User: How can an antibody grip a surface that mixes exposed hydrophobic side chains, charges of both signs and open backbone groups? The target is a fibronectin type III domain-containing protein from Methylobacterium.

Target sequence: MQLKPNMTVIEGQAKSVDPAPDGWGETVEFAVEQSGPADGYSDFLKASPGSTVTMFTAEPGTVQPGLSYTVTASVLGGPTGERVVLQDVKAKDR

Starting Fv: VH: QVQLQQSGPGLVKPSGTLSLTCAVSGASSSSKLRISWVRQSPGRGLEWIGGILSSGKTKYSPSLKSRVTMSVDQPKNQFSLHLTSVTAADTAVYYCARRRLSRQYWGQGTLVTVSS VL: DIQLTQSPSSLSVSVGDRVTITCRASQAIDSFFAWYQQKPGKAPKLLLYAVNILESGVPSRFSGSGSGTDFTLTISSLQPEDFATYYCQHYFGLSFFGGGTKVEIK

Modelled complex:
Amino acid sequence: MQLKPNMTVIEGQAKSVDPAPDGWGETVEFAVEQSGPADGYSDFLKASPGSTVTMFTAEPGTVQPGLSYTVTASVLGGPTGERVVLQDVKAKDR
Amino acid sequence: QVQLQQSGPGLVKPSGTLSLTCAVSGASSSSKLRISWVRQSPGRGLEWIGGILSSGKTKYSPSLKSRVTMSVDQPKNQFSLHLTSVTAADTAVYYCARRRLSRQYWGQGTLVTVSS
Amino acid sequence: DIQLTQSPSSLSVSVGDRVTITCRASQAIDSFFAWYQQKPGKAPKLLLYAVNILESGVPSRFSGSGSGTDFTLTISSLQPEDFATYYCQHYFGLSFFGGGTKVEIK
């Protein structure tokens, strides 16, 4: 199955951080304040304000619990199903 | 801006140990980094050797695991590669690369020649 | 362990041609998949990650597709600066590279 290019911009707060299944990274529970497509991409997440998105990050220490961020994320498919992957972290503006 | 600067000898005798260092600048000593080592030879192309976190946690390529070790001097953000019992087949350009999320950013490369 | 087999190993093409490079995995893999461009004497440069997401600054003539075992890099209209060797990579936990595809200007 081929997924179309997708990337979502999410503003919100990291609630928890746990070890990820790749043996290197972290799984982040991210509480959504705002969400929408990145310019030029589809939004496969369609995360509602107030919901929580579970994201994988390949780089440990990218986010800390309790802090707010603007991030970009993509849905990636594979033989074990779909996973939301944190692609970049942007500091909160203002 | 984070930069990766490689150093180490370019010539190693057979059966000796290849030792390289990757110094990461532009990041604080408290930064959590993930560094990969990759080599490239004319006959095999790019080959992942392994990776290491600032915490010292490592993963190695199964084909090289018995001969490779990696370490970090975290206060200096210096990452080291050691490959033992080298032969002519280990002649290659060696790269360190920073893994950032889903991507890798590369150092300048170091040609290491194993010469009898 | 996962093996990535690129084809073709080399191409001789003209400016303006559409170029297609394939990478086949020995078993089905997740979409942790990247393409790199490497010019002589330089480190590899990331073009695409997550199968089909362009790295910043990469021209839109580059695109990626695929899933499972079959992945493709396409250059829609080859430019003179696209002469290079291209590598695929799977990067989940351990990392594996394809053998490379040399694209030569005819």

Expert: It has to cover the nonpolar patches while giving polar groups partners in place of water. Every structure and outcome here is computed rather than measured. Binder residues carry HC for heavy chain or LC for light chain, unprefixed residues are the target's, and numbering is sequential along each chain. The baseline is the best design so far.

User: Round 1 combines LC D30S, S31R and N52T. LC D30 pairs with R83, LC S31 hydrogen-bonds to the G77 backbone, and LC N52 to the L3 backbone. Is predicted binding better or worse?

Expert: Far worse, with no reliable binding pose. Losing those polar links or crowding in an arginine could be responsible, but the effects cannot be separated.

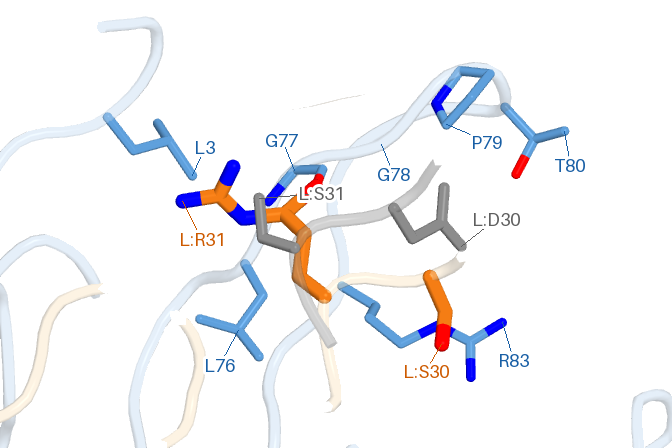
LC S31R and D30S, old side chains gray and new ones orange, with target L3, L76, G77, G78 and R83 in blue. Only one of the repeated predictions is pictured each time, with dashes for its possible hydrogen bonds; only those that persist from model to model count as bonds in the text.

User: Round 2 is HC K59P, replacing a lysine that lies against G23 and W24. Is it predicted to bind less well?

Expert: No, about as well, and the baseline stays. Proline makes no lasting contact, and HC R34 and K57 lose theirs. New contacts, including LC F92 against W24 and A58, may compensate.

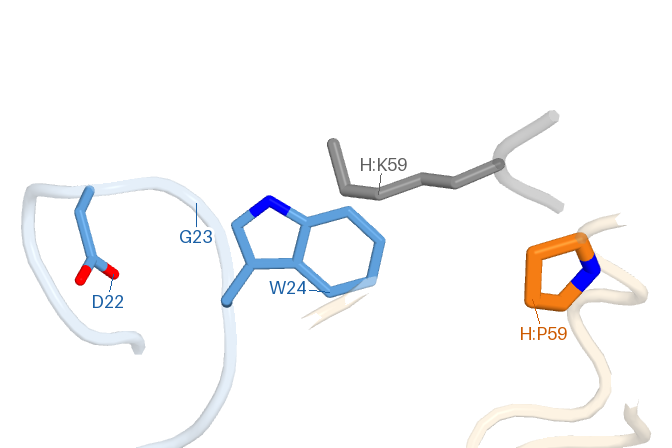
HC K59P with target D22, G23 and W24.

User: Round 3 brings HC R98A, HC L101T and LC Y49I. HC R98 pairs with E59, HC L101 nestles among T62, L86, Q87 and D88, and LC Y49 meets Q87. What is the expected effect?

Expert: It is expected to diminish binding greatly. No dependable pose emerges, perhaps because a salt bridge and nearby packing are disturbed together.

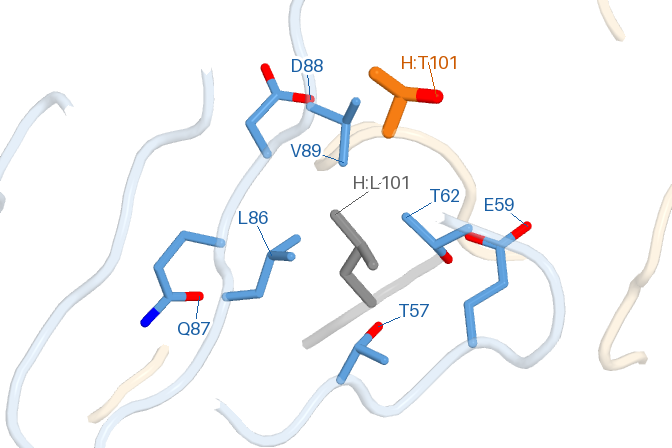
HC L101T, overlaid on the baseline pose, with target E59, T62, L86, Q87 and D88.

User: In round 4, HC R100D replaces an arginine salt-bridged to D88. How does binding shift, if at all?

Expert: Predicted binding shifts sharply downward, and the pose becomes uncertain. The likely reason is repulsion between the new carboxylate and the acidic D88 and E59.

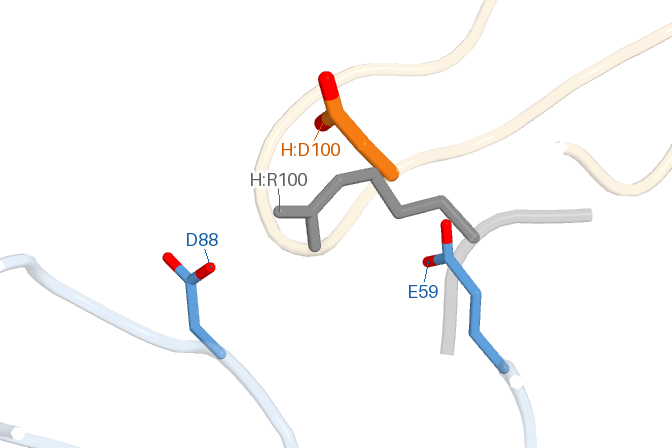
HC R100D, overlaid on the baseline pose, with target E59 and D88.

User: Round 5 is LC I53N, where isoleucine rests on M7. Better or worse than the baseline?

Expert: Worse; predicted binding drops. Asparagine only grazes N6, M7 and S74. A small polar amide probably covers methionine less well than a hydrocarbon does.

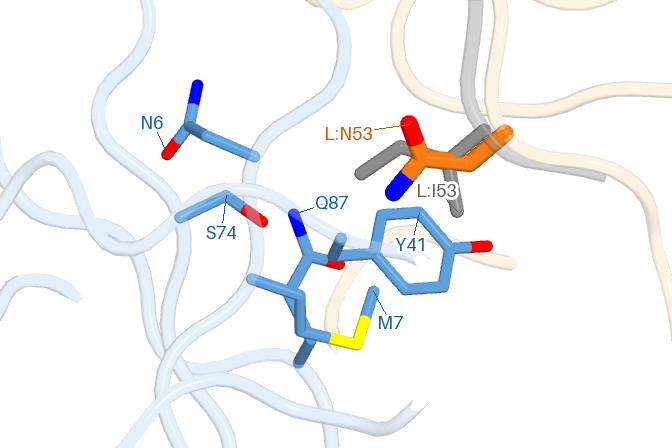
LC I53N with target N6, M7, Y41 and S74.

User: Round 6 is LC S31G. The serine touches L76 and hydrogen-bonds to the G77 backbone. Does this variant bind less well?

Expert: No, it is predicted to bind better and becomes the baseline. Glycine keeps the backbone-to-backbone bond with G77, though serine's other contacts go, LC G66 loses its bond to Q2, and LC F92 leaves R83. These losses do not explain the gain; glycine may let the loop fit with less strain.

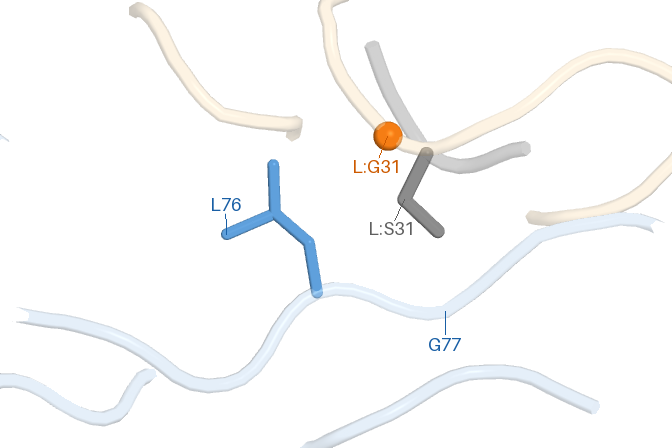
LC S31G with target L76 and G77.

User: Round 7 joins HC L101F, HC S102K and LC I29F. The leucine contacts T62 and Q87 through V89, the serine brushes Q87, and the isoleucine skims G78 and P79. What effect is expected?

Expert: Binding is expected to fall steeply. HC F101 adds packing against E59 and L86, HC K102 meets D88, and LC F29 stays marginal. LC G31 loses its bond to G77, so added bulk may displace that loop, though no single mutation can be blamed.

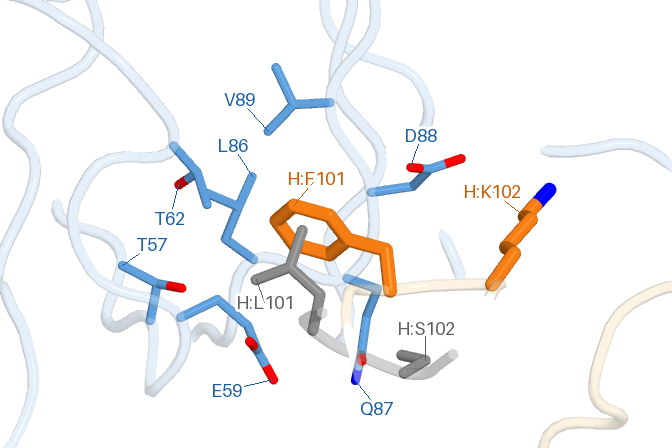
HC L101F and S102K with target E59, T62, L86, Q87 and D88.

User: Round 8 tries HC R34I, L53F and L101D. HC R34 and L53 flank W24, the arginine also bonds to the A58 backbone, and HC L101 lies against T62 and D88. Does binding shift?

Expert: It shifts far downward in the prediction, leaving no trustworthy pose. An acid beside D88 and disrupted packing around W24 are both plausible causes.

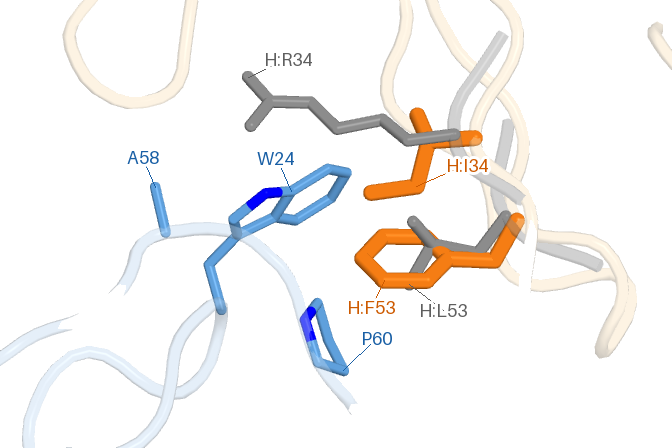
HC R34I and L53F, overlaid on the baseline pose, with target W24, A58 and P60.

User: Round 9 has HC R100K, LC G31A and LC I53S. In this baseline HC R100 has no stable contact, LC G31 bonds to G77, and LC I53 touches M7 and Y41. Better or worse?

Expert: Predicted binding is much worse, and the pose is unresolved. Serine may cover M7 poorly, as asparagine does, but the other mutations could contribute.

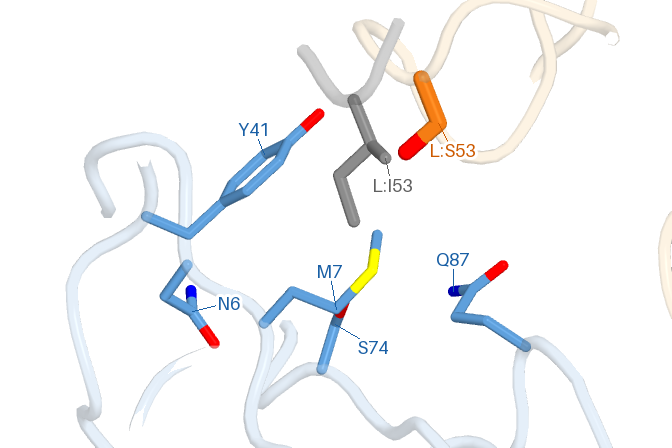
LC I53S with target M7, Y41, S74 and Q87.

User: Round 10 combines HC K57I, HC R103G and LC N52L. The lysine bonds to the G23 backbone and touches W24, the arginine has no regular partner, and the asparagine bonds to L3 and touches P5. Does it bind less well?

Expert: Yes, far less well, as modelled. HC I57 only brushes W24, HC G103 and LC L52 hold no contact, and LC F32 leaves L76. Losing the hydrogen bonds to target backbone may loosen both chains.

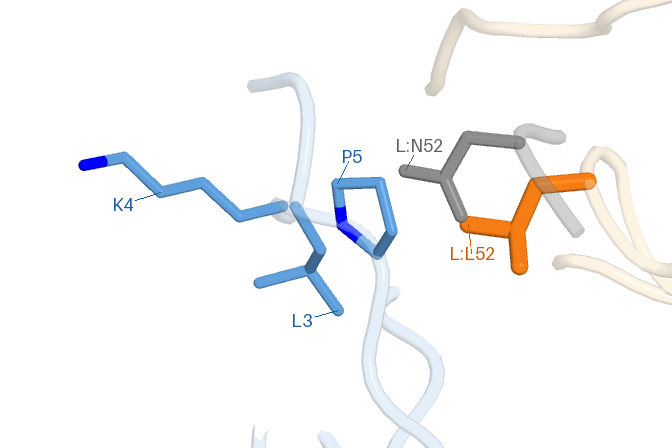
LC N52L with target L3, K4 and P5.

User: Round 11 is LC I53L, changing the isoleucine against M7 and Y41. What is the expected effect?

Expert: It is expected to enhance binding, and it joins LC S31G in the baseline. Leucine keeps both contacts and reaches Q87, while LC G66 regains its bond to Q2. Branching farther from the backbone probably fits this largely nonpolar patch better.

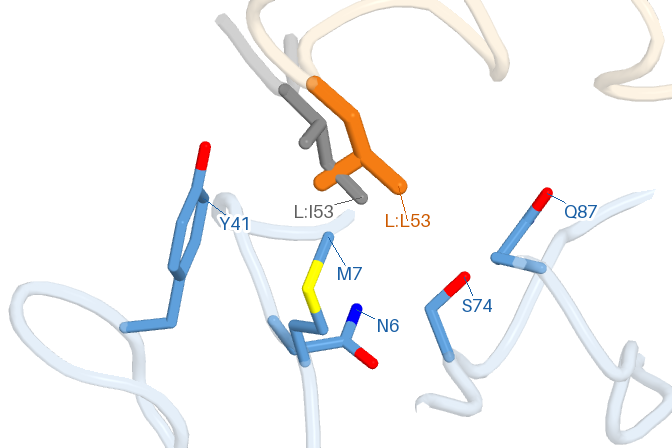
LC I53L with target M7, Y41 and Q87.

User: Round 12 brings HC K57S, LC D30E and LC F92L. The lysine bonds to the D22 backbone and touches G23 and W24, the aspartate pairs with R83, and the phenylalanine contacts W24, F56 and A58. How does binding shift?

Expert: Predicted binding shifts upward, and all three enter the baseline. HC S57 hydrogen-bonds to W24, LC E30 keeps the salt bridge while lying against G78 and R83, and LC L92 retains only F56. Glutamate's longer reach may help, but the credit belongs to the set.

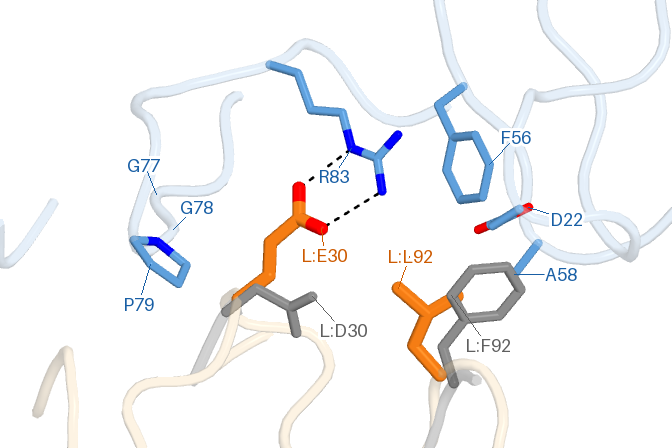
LC F92L and D30E with target F56, A58, G78 and R83.

User: Round 13 tries HC R34S, HC R99D and LC F32Y. HC R34 engages W24 and A58, HC R99 grazes E59, and LC F32 covers F56, L76 and V85. Better or worse?

Expert: Far worse in the prediction, with no settled pose. Possible causes include the lost arginine contacts, an acid near E59 and a hydroxyl pushed into a hydrophobic patch.

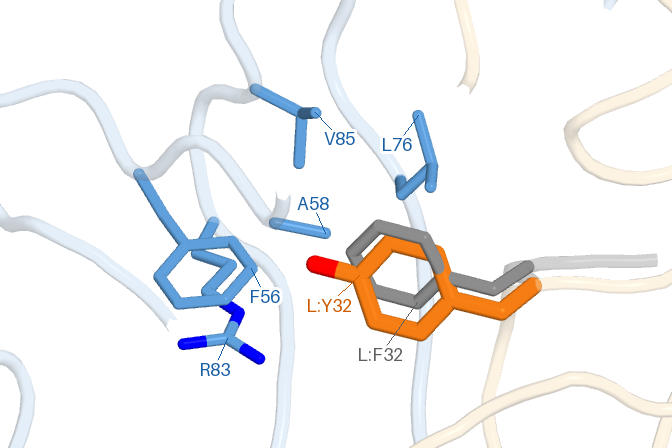
LC F32Y, overlaid on the baseline pose, with target F56, L76 and V85.

User: Round 14 is HC L101F alone. The leucine contacts T62 and Q87 through V89, and its backbone bonds to E59. Does the variant bind less well?

Expert: No, predicted binding is about equal, so leucine stays. Phenylalanine keeps those contacts and adds packing against E59 and L86 without evident benefit. This suggests that round 7's drop involves its other mutations or their combination.

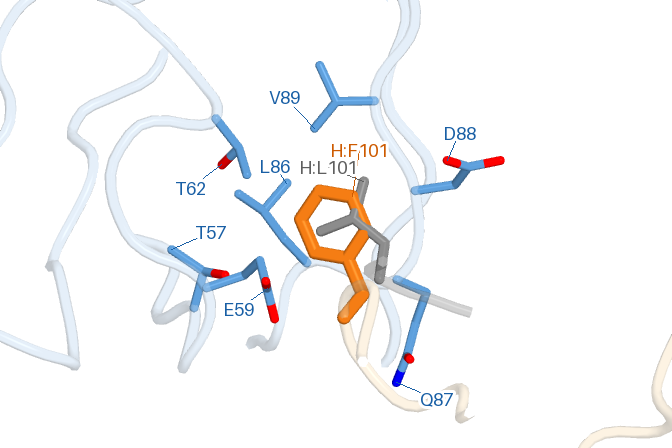
HC L101F with target E59, T62, L86, D88 and V89.

User: Round 15 isolates LC N52L, where asparagine bonds to the L3 backbone and rests on P5. What effect is expected?

Expert: It is expected to diminish binding. Leucine still touches P5, but its side chain cannot hydrogen-bond to L3, which probably accounts for the loss and may contribute in round 10.

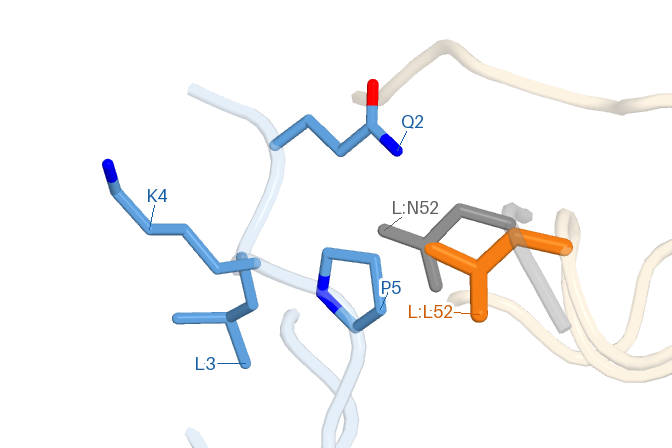
LC N52L with target Q2, L3, K4 and P5.

User: Round 16 is HC L101H, again replacing the leucine between E59, T62 and Q87 through V89. Does binding shift?

Expert: Predicted binding hardly shifts, and the baseline holds. Histidine gives up the E59 bond and Q87 contact, keeps T62, D88 and V89, and hydrogen-bonds to D88. The exchange appears roughly even at this partly polar spot.

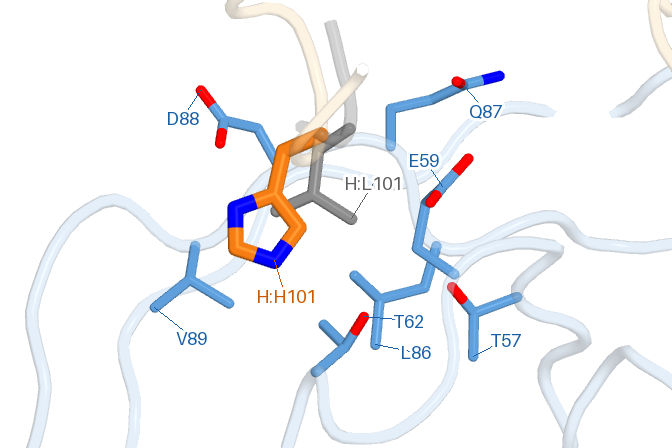
HC L101H with target E59, T62, D88 and V89.

User: Round 17 is HC K59R, where lysine leans on W24. Better or worse?

Expert: Neither; predicted binding is about the same, so lysine stays. Arginine keeps W24 and adds a bond to the D22 backbone, which may be worth little in competition with water.

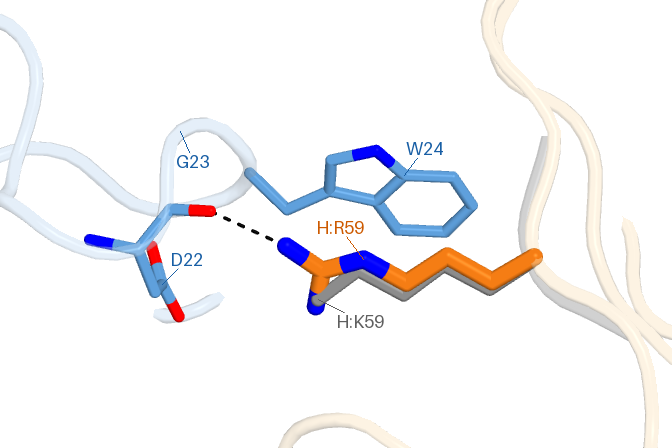
HC K59R with target D22, G23 and W24.

User: Which design comes out best overall?

Expert: The round 12 design, carrying HC K57S and LC D30E, S31G, I53L and F92L. Its predicted binding is far better than the starting design's, and its interface is modelled with confidence.

Final Fv: VH: QVQLQQSGPGLVKPSGTLSLTCAVSGASSSSKLRISWVRQSPGRGLEWIGGILSSGSTKYSPSLKSRVTMSVDQPKNQFSLHLTSVTAADTAVYYCARRRLSRQYWGQGTLVTVSS VL: DIQLTQSPSSLSVSVGDRVTITCRASQAIEGFFAWYQQKPGKAPKLLLYAVNLLESGVPSRFSGSGSGTDFTLTISSLQPEDFATYYCQHYLGLSFFGGGTKVEIK

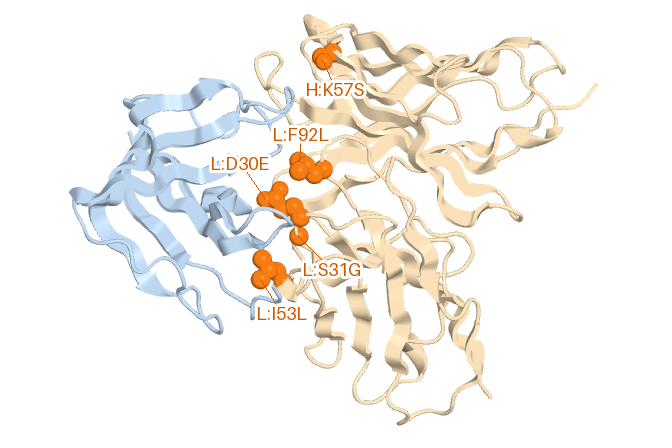
The final complex, target pale blue and binder pale orange, with side chains that differ from the start as orange spheres.

User: What does this target want from a binder?

Expert: The predictions favor glycine at LC 31 against the G77 backbone, a hydrogen-bonding asparagine at LC 52 beside L3, and leucine at LC 53 over M7, Y41 and Q87. Single mutations support each. Contacts and combined mutations suggest, less firmly, an acid at LC 30 for R83, nonpolar side chains at LC 32 and 92 around F56, and HC R34, L53 and S57 around W24.

HC 101 sits in the interface but accepts leucine, phenylalanine or histidine, and HC 59 also tolerates change. The predictions argue against an acid at HC 100 near E59 and D88, a small polar residue at LC 53, and trading the LC 52 amide for a hydrocarbon.